# Designing a minibinder against ClpS

The target is the ATP-dependent Clp protease adapter protein ClpS from Alkalispirochaeta, and the sequence used here may be one domain of it.

Target sequence: MGRTESPDRAVDRAIRELVQEPKRYRVILHNDNYTTMDFVVEVLRLVFHKSPVESHAIMMKIHKTGQGIVGVYSYDIAATRAARTRSLAKEGGYPLKCTIEEVS

Starting binder, 84 residues: RLSEREVERIIEELREEREREGAPPILPESKERAKRILRELKEAGLSFKEAFRILAETTREYGGQIGNFSLRALFQILEEVYSE

Predicted starting complex, target first:
Amino acid sequence: MGRTESPDRAVDRAIRELVQEPKRYRVILHNDNYTTMDFVVEVLRLVFHKSPVESHAIMMKIHKTGQGIVGVYSYDIAATRAARTRSLAKEGGYPLKCTIEEVS
Amino acid sequence: RLSEREVERIIEELREEREREGAPPILPESKERAKRILRELKEAGLSFKEAFRILAETTREYGGQIGNFSLRALFQILEEVYSE
């Protein structure tokens, strides 16, 4: 006699338990004196899928305040987009710093 | 509700993405927790495709992810569980 649970109950519990994983991550771009404003806008458009208006607004915030939050994502999305940003910056010869941090 | 054809297409797209870009980065502790959770689906008798369909439909219903897991991450973890 097995301990097998019905599929419907197993599904319901699995979804409930997966939903309780709480960690979100913000992606942050940091200002520097060498990365152009146009490049930052391009990254926001291509990697983070921001609209032209939103990209410019975020770029201006980074420029004026020293850094800006680009978005909040699951770990895999945040890590992937940060890595892609760093790769593009390296290819372009820019020192653009992109970090992620856990949202508590 | 996702059709069988749609499920198969999504699986194919996720496999192609993984071949091009590698496995998604997943925090080790989150991955082990999700493995324990998803293993219960396998033990309850669901096939890989049945379990995946549910995760894909739930992900869509929940706006793109279940808790802190994207469908891409869940696909990777589910494949690992069903390969055990």
């Amino acid at each position: 006699m097995g301990r097998t649970e019905s599929p419907d109950r197993a599904v319901d519990r699995a979804i409930r338990e997966l939903v309780q994983e709480p960690k979100r991550y913000r992606v942050i771009l940091h200002n520097d004196n060498y990365t152009t404003m146009d490049f930052v806008v391009e990254v926001l458009r291509l990697v983070f899928h921001k609209s032209p208006v939103e990209s410019h607004a975020i770029m201006m915030k980074i420029h004026k305040t020293g850094q800006g939050i680009v978005g909040v994502y699951s770990y895999d999305i945040a890590a992937t987009r940060a890595a892609r940003t760093r790769s593009l910056a390296k290819e372009g010869g820019y020192p653009l710093k992109c970090t992620i941090e856990e949202v508590s | 509700r996702l059709s069988e054809r749609e499920v198969e297409r999504i699986i194919e797209e996720l496999r192609e993405e993984r071949e091009r870009e590698g496995a998604p980065p997943i925090l080790p502790e989150s991955k082990e927790r999700a493995k324990r959770i998803l293993r219960e689906l396998k033990e309850a008798g669901l096939s890989f495709k049945e379990a995946f369909r549910i995760l894909a439909e739930t992900t869509r219903e929940y706006g793109g992810q279940i808790g802190n897991f994207s469908l891409r991450a869940l696909f990777q973890i589910l494949e690992e569980v069903y390969s055990e």

The site has two neighbouring parts. One target helix presents a nonpolar face, including V11, A14, I15 and L18, and leads into a loop bearing E21. Beside it, another target helix begins at Y75 and D76. All structures and outcomes here are computed predictions, untested by experiment.

Each variant is made from, and compared with, the best design so far, called the working design.

## S30→E, Y62→R and G67→L

Binder S30 hydrogen-bonds to target E21, Y62 rests on target I15 and V19, and G67 grazes target L18 and V19. Are S30→E, Y62→R and G67→L together likely to harm binding?

Yes, likely harmful. The variant has no reliably predicted placement on the target, so no contacts point to a cause. The starting binder remains the working design.

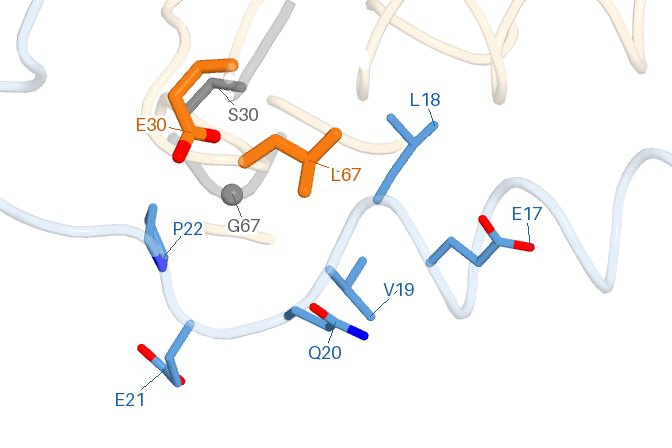
G67→L and S30→E, with old side chains in gray and new ones in orange, near target E17 through P22 in blue. These views use one predicted model apiece and draw its polar contacts as dashes; a bond that most other predictions lack is treated as absent in the text.

## Q65→L, N68→H and F69→V

In one binder loop, Q65 brushes target R24, S74 and I77. N68 lies against target K23 and S74, hydrogen-bonding to the former's backbone, and F69 covers target L18 and E21. Are Q65→L, N68→H and F69→V likely to make the binder stickier?

No, likely less sticky, and the edits are dropped. The modelled complex is uncertain. Changing a polar contact and an aromatic ring at once may unsettle the loop.

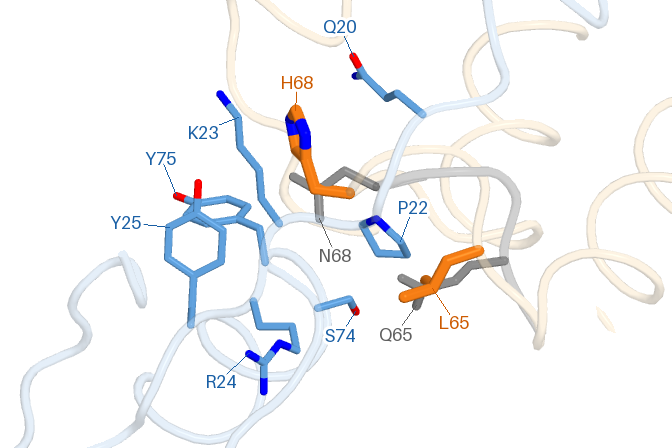
N68→H and Q65→L with target K23, R24, S74 and Y75.

## I26→F, E29→R and F69→L

Binder I26 just reaches target Y75, E29 has no lasting partner, and F69 sits on target L18 and E21. Gain, loss or no change from I26→F, E29→R and F69→L?

Essentially no change is predicted, and the working design stays. Binder F26 and R29 make no steady contact, L69 only skims target L18, and binder L74 loses its contact with that residue. The ring at position 69 seems dispensable in this combination.

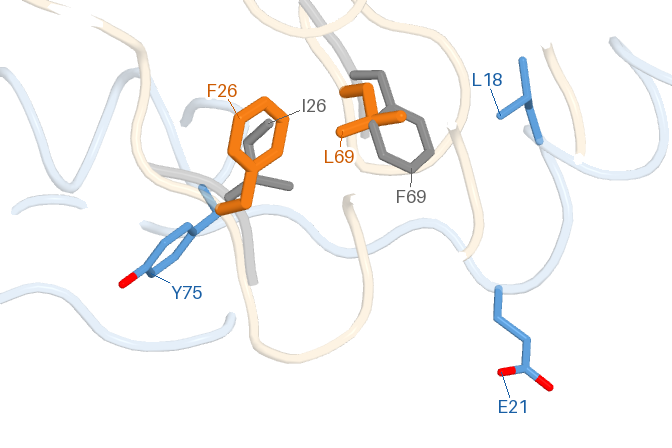
F69→L and I26→F with target L18, E21 and Y75.

## S30→E, Q65→D and G67→L

Binder S30 hydrogen-bonds to target E21, while Q65 and G67 make only glancing contacts. Are S30→E, Q65→D and G67→L likely to harm binding?

No, likely very beneficial, and all three enter the working design. Binder E30 hydrogen-bonds to the backbone of target Y75, despite the like charge of target E21 nearby. D65 forms a salt bridge with target R81, and L67 nestles against target I15 and L18. Binder N68 and S70 gain hydrogen bonds, while R33 loses one and I66 pulls back from target L18.

Charge pairing and added nonpolar burial plausibly help, but no edit is isolated. The first variant also carries S30→E and G67→L, so their value appears to depend on the accompanying edits.

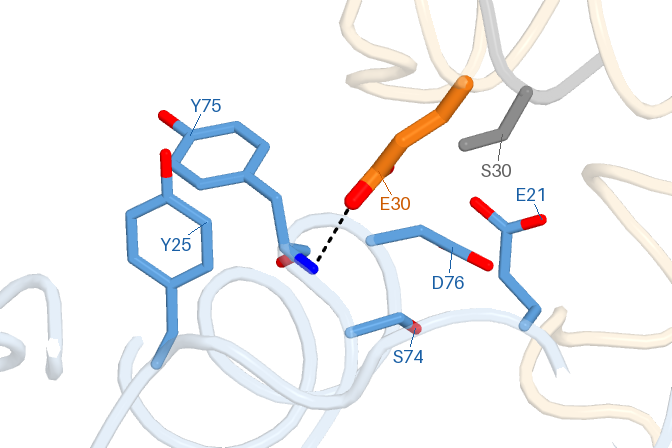
S30→E with target E21, Y25, S74, Y75 and D76.

## E30→D, N68→D and S70→G

Binder E30 hydrogen-bonds to the target backbone at Y75, N68 to the target backbone at V19 and E21, and S70 to target D76. Are E30→D, N68→D and S70→G likely to make the binder stickier?

No, likely far less sticky, so none is kept. No dependable complex emerges. A shorter reach at 30, an added negative charge at 68 and a missing hydroxyl at 70 could each contribute.

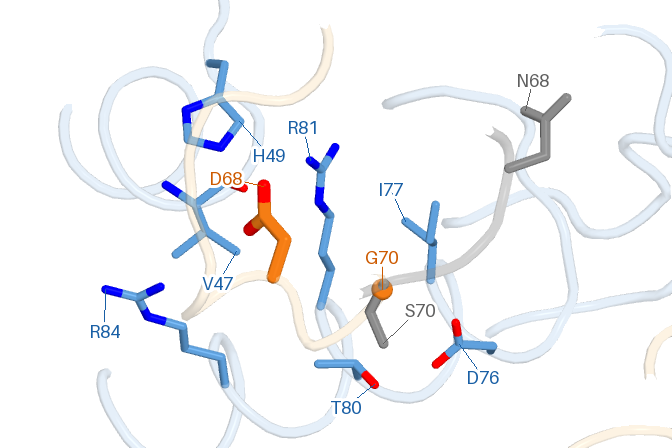
N68→D and S70→G, laid onto the earlier pose, with target D76, I77, T80 and R81.

## E30→M

Binder E30 reaches the backbone of target Y75 but lies close to the negatively charged target E21. Gain, loss or no change from E30→M?

A large predicted loss, and E30 stays. This edit alone leaves the binder's placement uncertain. Target Y75 begins a helix, where exposed backbone NH groups welcome a carboxylate. Methionine removes the charge repulsion, but probably gives up a more valuable hydrogen bond.

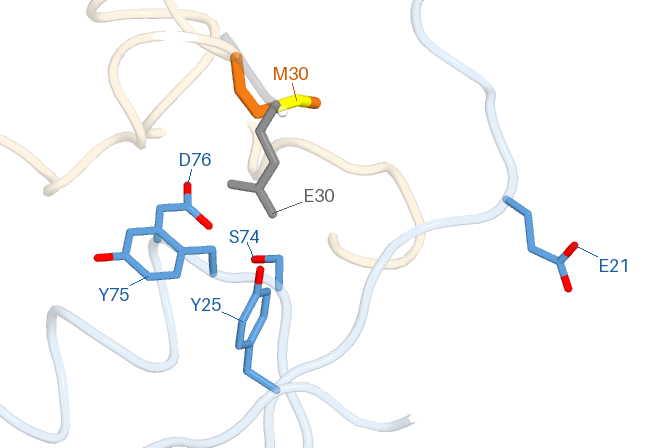
E30→M with target E21, Y75 and D76.

## E4→R, E30→L and D65→E

Binder E4 has no regular target contact, E30 bonds to the backbone of target Y75, and D65 pairs with target R81. Are E4→R, E30→L and D65→E likely to harm binding?

Yes, likely very harmful, and the variant is set aside. It finds no convincing position on the target. Leucine cannot supply glutamate's hydrogen bond, which may be the cause, though the other edits could share the blame.

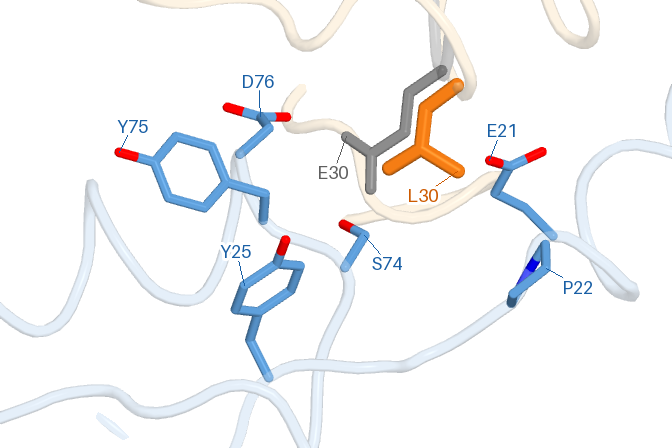
E30→L, laid onto the earlier pose, with target E21, Y25, Y75 and D76.

## I37→L, I54→F and F69→G

Binder I37 lies on target A14, E17 and L18, I54 on target V11, and F69 on target L18 and E21. Are I37→L, I54→F and F69→G likely to make the binder stickier?

No, likely much less sticky, and the working design stands. The complex is too uncertain to read. Moving a branch, adding a ring and removing another may spoil the fit to the target helix.

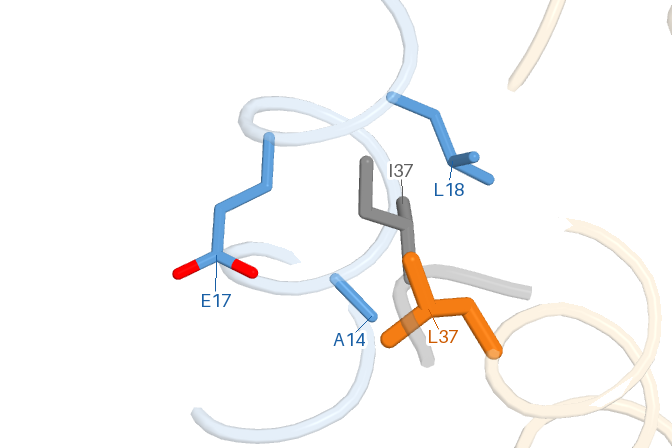
I37→L with target A14, E17 and L18.

## E30→Q, D65→Y and L67→F

Binder E30 engages the backbone of target Y75, D65 bridges to target R81, and L67 presses on target I15 and L18. Gain, loss or no change from E30→Q, D65→Y and L67→F?

A large computed loss, with no trustworthy placement, so nothing carries forward. Two carboxylates disappear and a bulky ring replaces a fitted leucine. Any of these could be responsible.

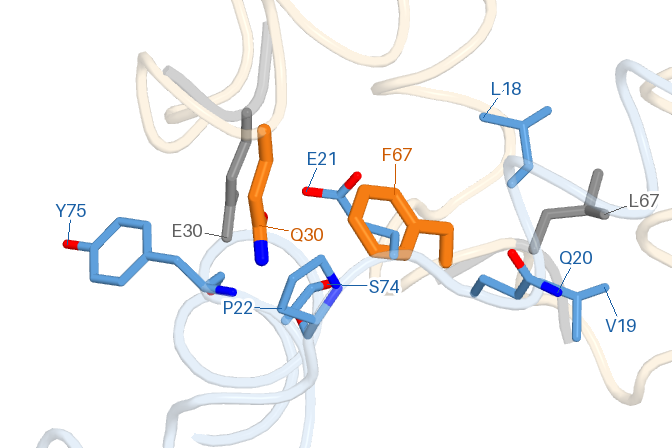
L67→F and E30→Q, laid onto the earlier pose, with target L18, V19, E21 and Y75.

## E30→L

Binder E30 sits near target E21 and hydrogen-bonds to the backbone of target Y75. Is E30→L on its own likely to harm binding?

Yes, likely very harmful, and it is discarded. As with methionine, no clear binding arrangement is predicted. The two single edits suggest that nonpolar bulk cannot stand in for the carboxylate.

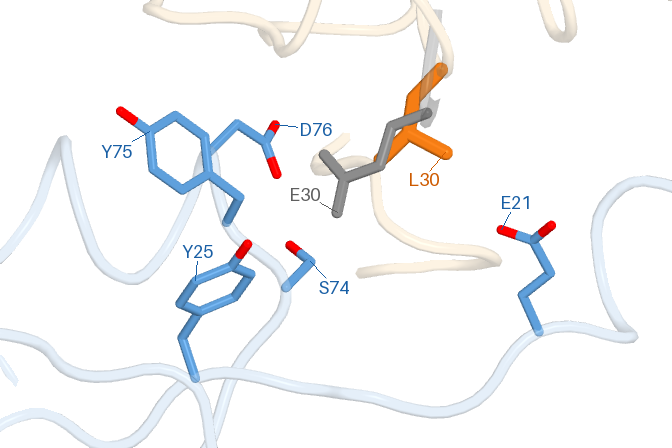
E30→L with target E21, S74, Y75 and D76.

## Y62→R, F69→Y and A73→S

In the working design, binder Y62 no longer contacts the target steadily. F69 covers target L18 and E21, and A73 grazes target D76. Are Y62→R, F69→Y and A73→S likely to make the binder stickier?

Yes, likely stickier, and all three are carried forward. Binder Y69 keeps the ring's contacts and adds a hydrogen bond to target E21, S73 hydrogen-bonds to target D76, and R62 has no steady partner. Binder R33 also regains its bond to the backbone of target E17.

The new hydroxyls plausibly suit these acidic target residues, although the credit cannot be divided among the edits. Y62→R may be tolerable now because the tyrosine has no contact left to lose.

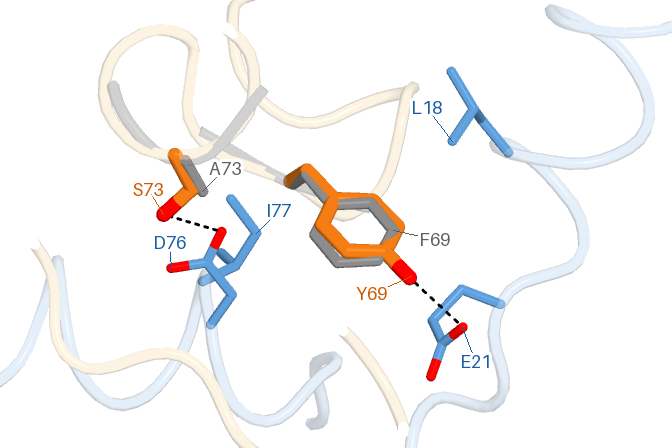
F69→Y and A73→S with target L18, E21, D76 and I77.

## T58→I

Binder T58, in the third helix, rests against target I15. Gain, loss or no change from T58→I?

A predicted gain, and I58 joins the working design. It meets the same target residue, while binder P25 picks up contact with target A79 and binder S70 with target T80. Binder E30 also comes close to the like charge of target D76. Isoleucine keeps threonine's branched shape but replaces its hydroxyl with hydrocarbon, probably a better match for a nonpolar partner.

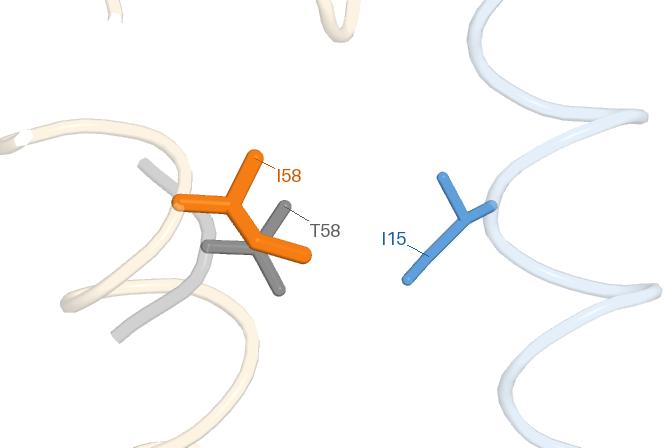
T58→I with target I15.

## E30→Y, L46→I and S70→L

Binder E30 now bonds to the target backbone at Y75 and D76. L46 touches target P7, and S70 hydrogen-bonds to target D76 and leans on target T80. Are E30→Y, L46→I and S70→L likely to harm binding?

Yes, likely very harmful, and they are dropped. The binder cannot be placed with confidence. Losing E30 fits the earlier losses, and removing the S70 hydroxyl may add to the cost.

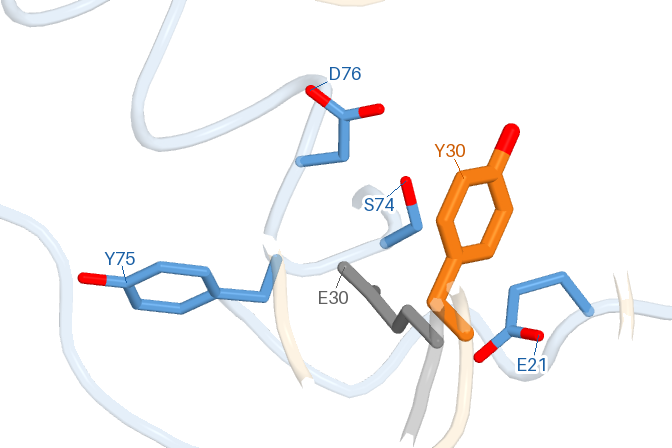
E30→Y, laid onto the earlier pose, with target E21, S74, Y75 and D76.

## L41→Y, E43→K and A44→R

In the binder's second helix, L41 fits against target A10, V11 and A14, E43 has no steady partner, and A44 skims target E5, P7 and A10. Are L41→Y, E43→K and A44→R likely to make the binder stickier?

No, likely far less sticky, and none is kept. There are no reliable contacts to inspect, but larger side chains at 41 and 44 may crowd the target helix.

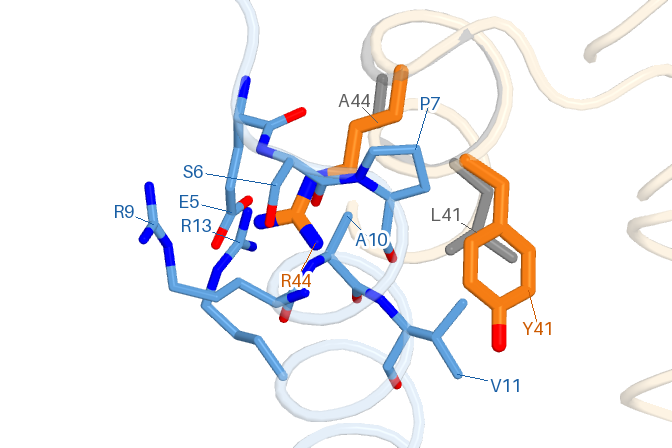
L41→Y and A44→R, laid onto the earlier pose, with target E5, P7, A10 and V11.

## E30→L, L67→G and N68→D

Binder E30 holds the target backbone at Y75 and D76, L67 covers target I15 and L18, and N68 hydrogen-bonds to the backbone of target V19. Gain, loss or no change from E30→L, L67→G and N68→D?

A large predicted loss, leaving the working design as it is. The complex is again poorly defined. E30→L is damaging by itself, so this result says little about the other two edits.

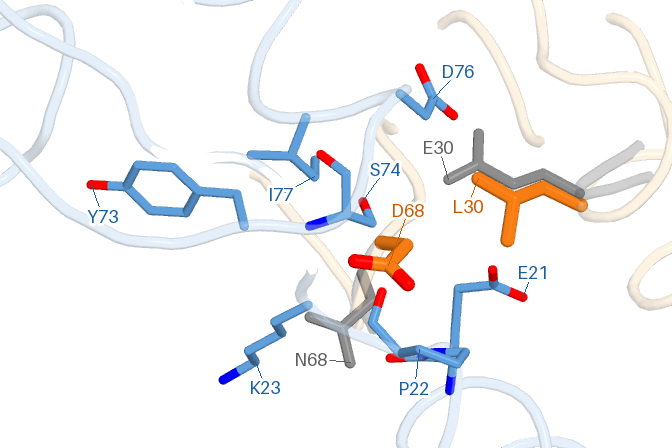
N68→D and E30→L, laid onto the earlier pose, with target E21, K23, S74 and D76.

## I37→E, E43→Q and D65→R

Binder I37 lies across target A14, E17 and L18, E43 makes no lasting contact, and D65 pairs with target R81. Are I37→E, E43→Q and D65→R likely to harm binding?

Yes, likely very harmful, and the variant is set aside. The modelled binder sits differently, with E37 hydrogen-bonding to target S51 and touching target V53, and neither Q43 nor R65 engaged. A charge against nonpolar surface and an arginine facing target R81 could both disfavor the original arrangement.

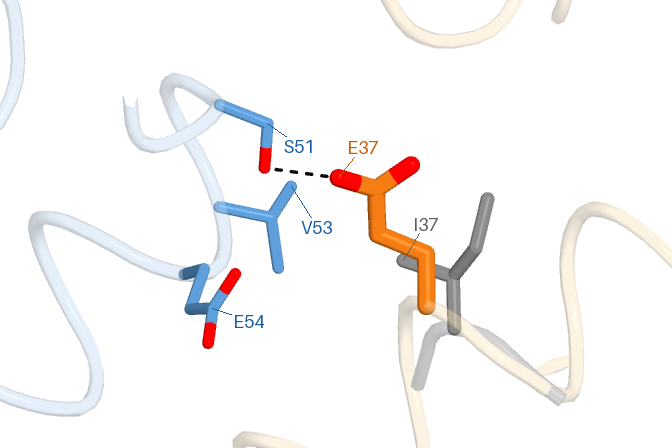
I37→E with target S51, V53 and E54, the earlier binder laid onto the variant's pose.

## E40→S

Binder E40 forms a salt bridge with target R13 and lies near the like-charged target E5. Is E40→S likely to make the binder stickier?

No, likely about unchanged, so E40 stays. S40 only brushes target A10 and R13. The salt bridge may be worth little, or its loss may be offset by relief from the repulsion.

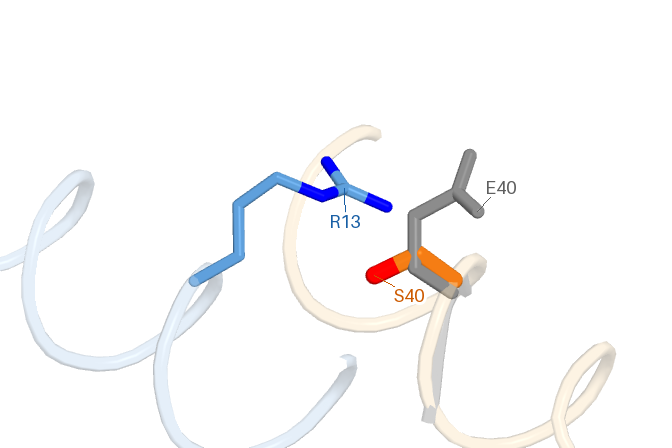
E40→S with target R13.

## N68→D

Binder N68 hydrogen-bonds to the backbone of target V19, rests on target E21, and bonds through its own backbone to target S74. Gain, loss or no change from N68→D?

A large predicted loss, and N68 is retained. D68 still makes hydrogen bonds, now including the target backbone at L18, Q20 and E21, while binder P25 and I26 lose their contacts with target A79 and D76. Aspartate lacks asparagine's hydrogen-bond donor and puts a negative charge beside target E21, which probably outweighs the new bonds.

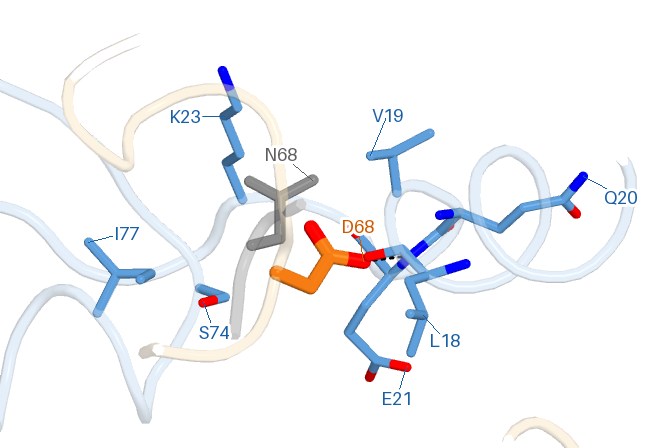
N68→D with target L18, V19, Q20, E21 and S74.

## I66→Q

Binder I66, in the loop, makes only slight contact with target V19. Is I66→Q likely to harm binding?

Yes, likely harmful, so I66 remains. Q66 touches target V19 just as lightly, so the local contact does not explain the result. Farther away, binder P25, I26 and L27 lose contacts with target A79, D76 and Y25 respectively, suggesting an indirect effect on how the binder sits.

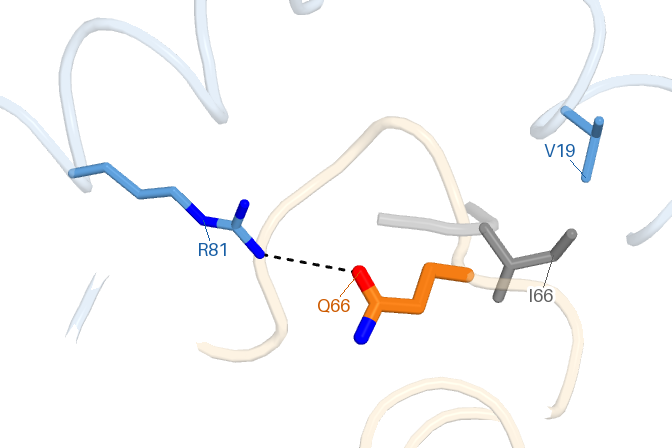
I66→Q with target V19 and R81.

## The resulting design

The best design carries S30→E, T58→I, Y62→R, Q65→D, G67→L, F69→Y and A73→S. It is predicted to bind far better than the start, and its interface is modelled with confidence.

Final sequence: RLSEREVERIIEELREEREREGAPPILPEEKERAKRILRELKEAGLSFKEAFRILAEITRERGGDILNYSLRSLFQILEEVYSE

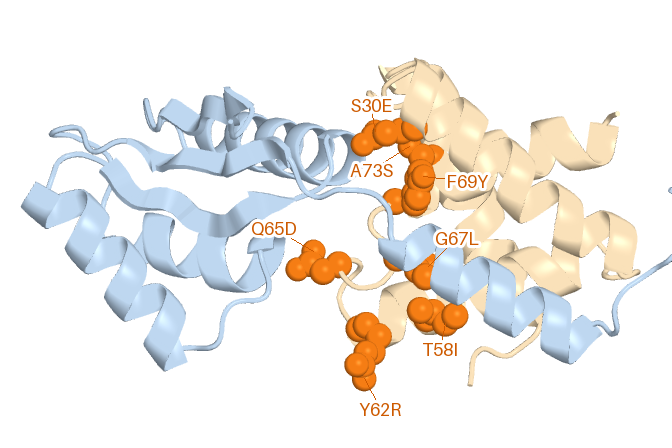
The whole final complex, with the target in pale blue, the binder in pale orange and the side chains that differ from the start as orange spheres.

## What does this target want from a binder?

The predictions favor two specific polar side chains on the binder: glutamate at 30, reaching the target backbone at Y75 and D76, and asparagine at 68, reaching the target backbone at V19. Single edits support both.

Along the target helix bearing V11, A14, I15 and L18, they favor aliphatic side chains at binder positions 37, 41, 54, 58, 67 and 74, although only I58 is tested alone. Around that patch, binder D65 pairs with target R81, and hydroxyls on binder Y69, S70 and S73 serve target E21 and D76. The evidence for these comes from combined edits.

The predictions argue against a nonpolar residue at binder position 30, a negative charge at 68 and glutamine at 66. Less directly, they also disfavor a charge at 37, extra bulk at 41 and 44, and a positive charge at 65.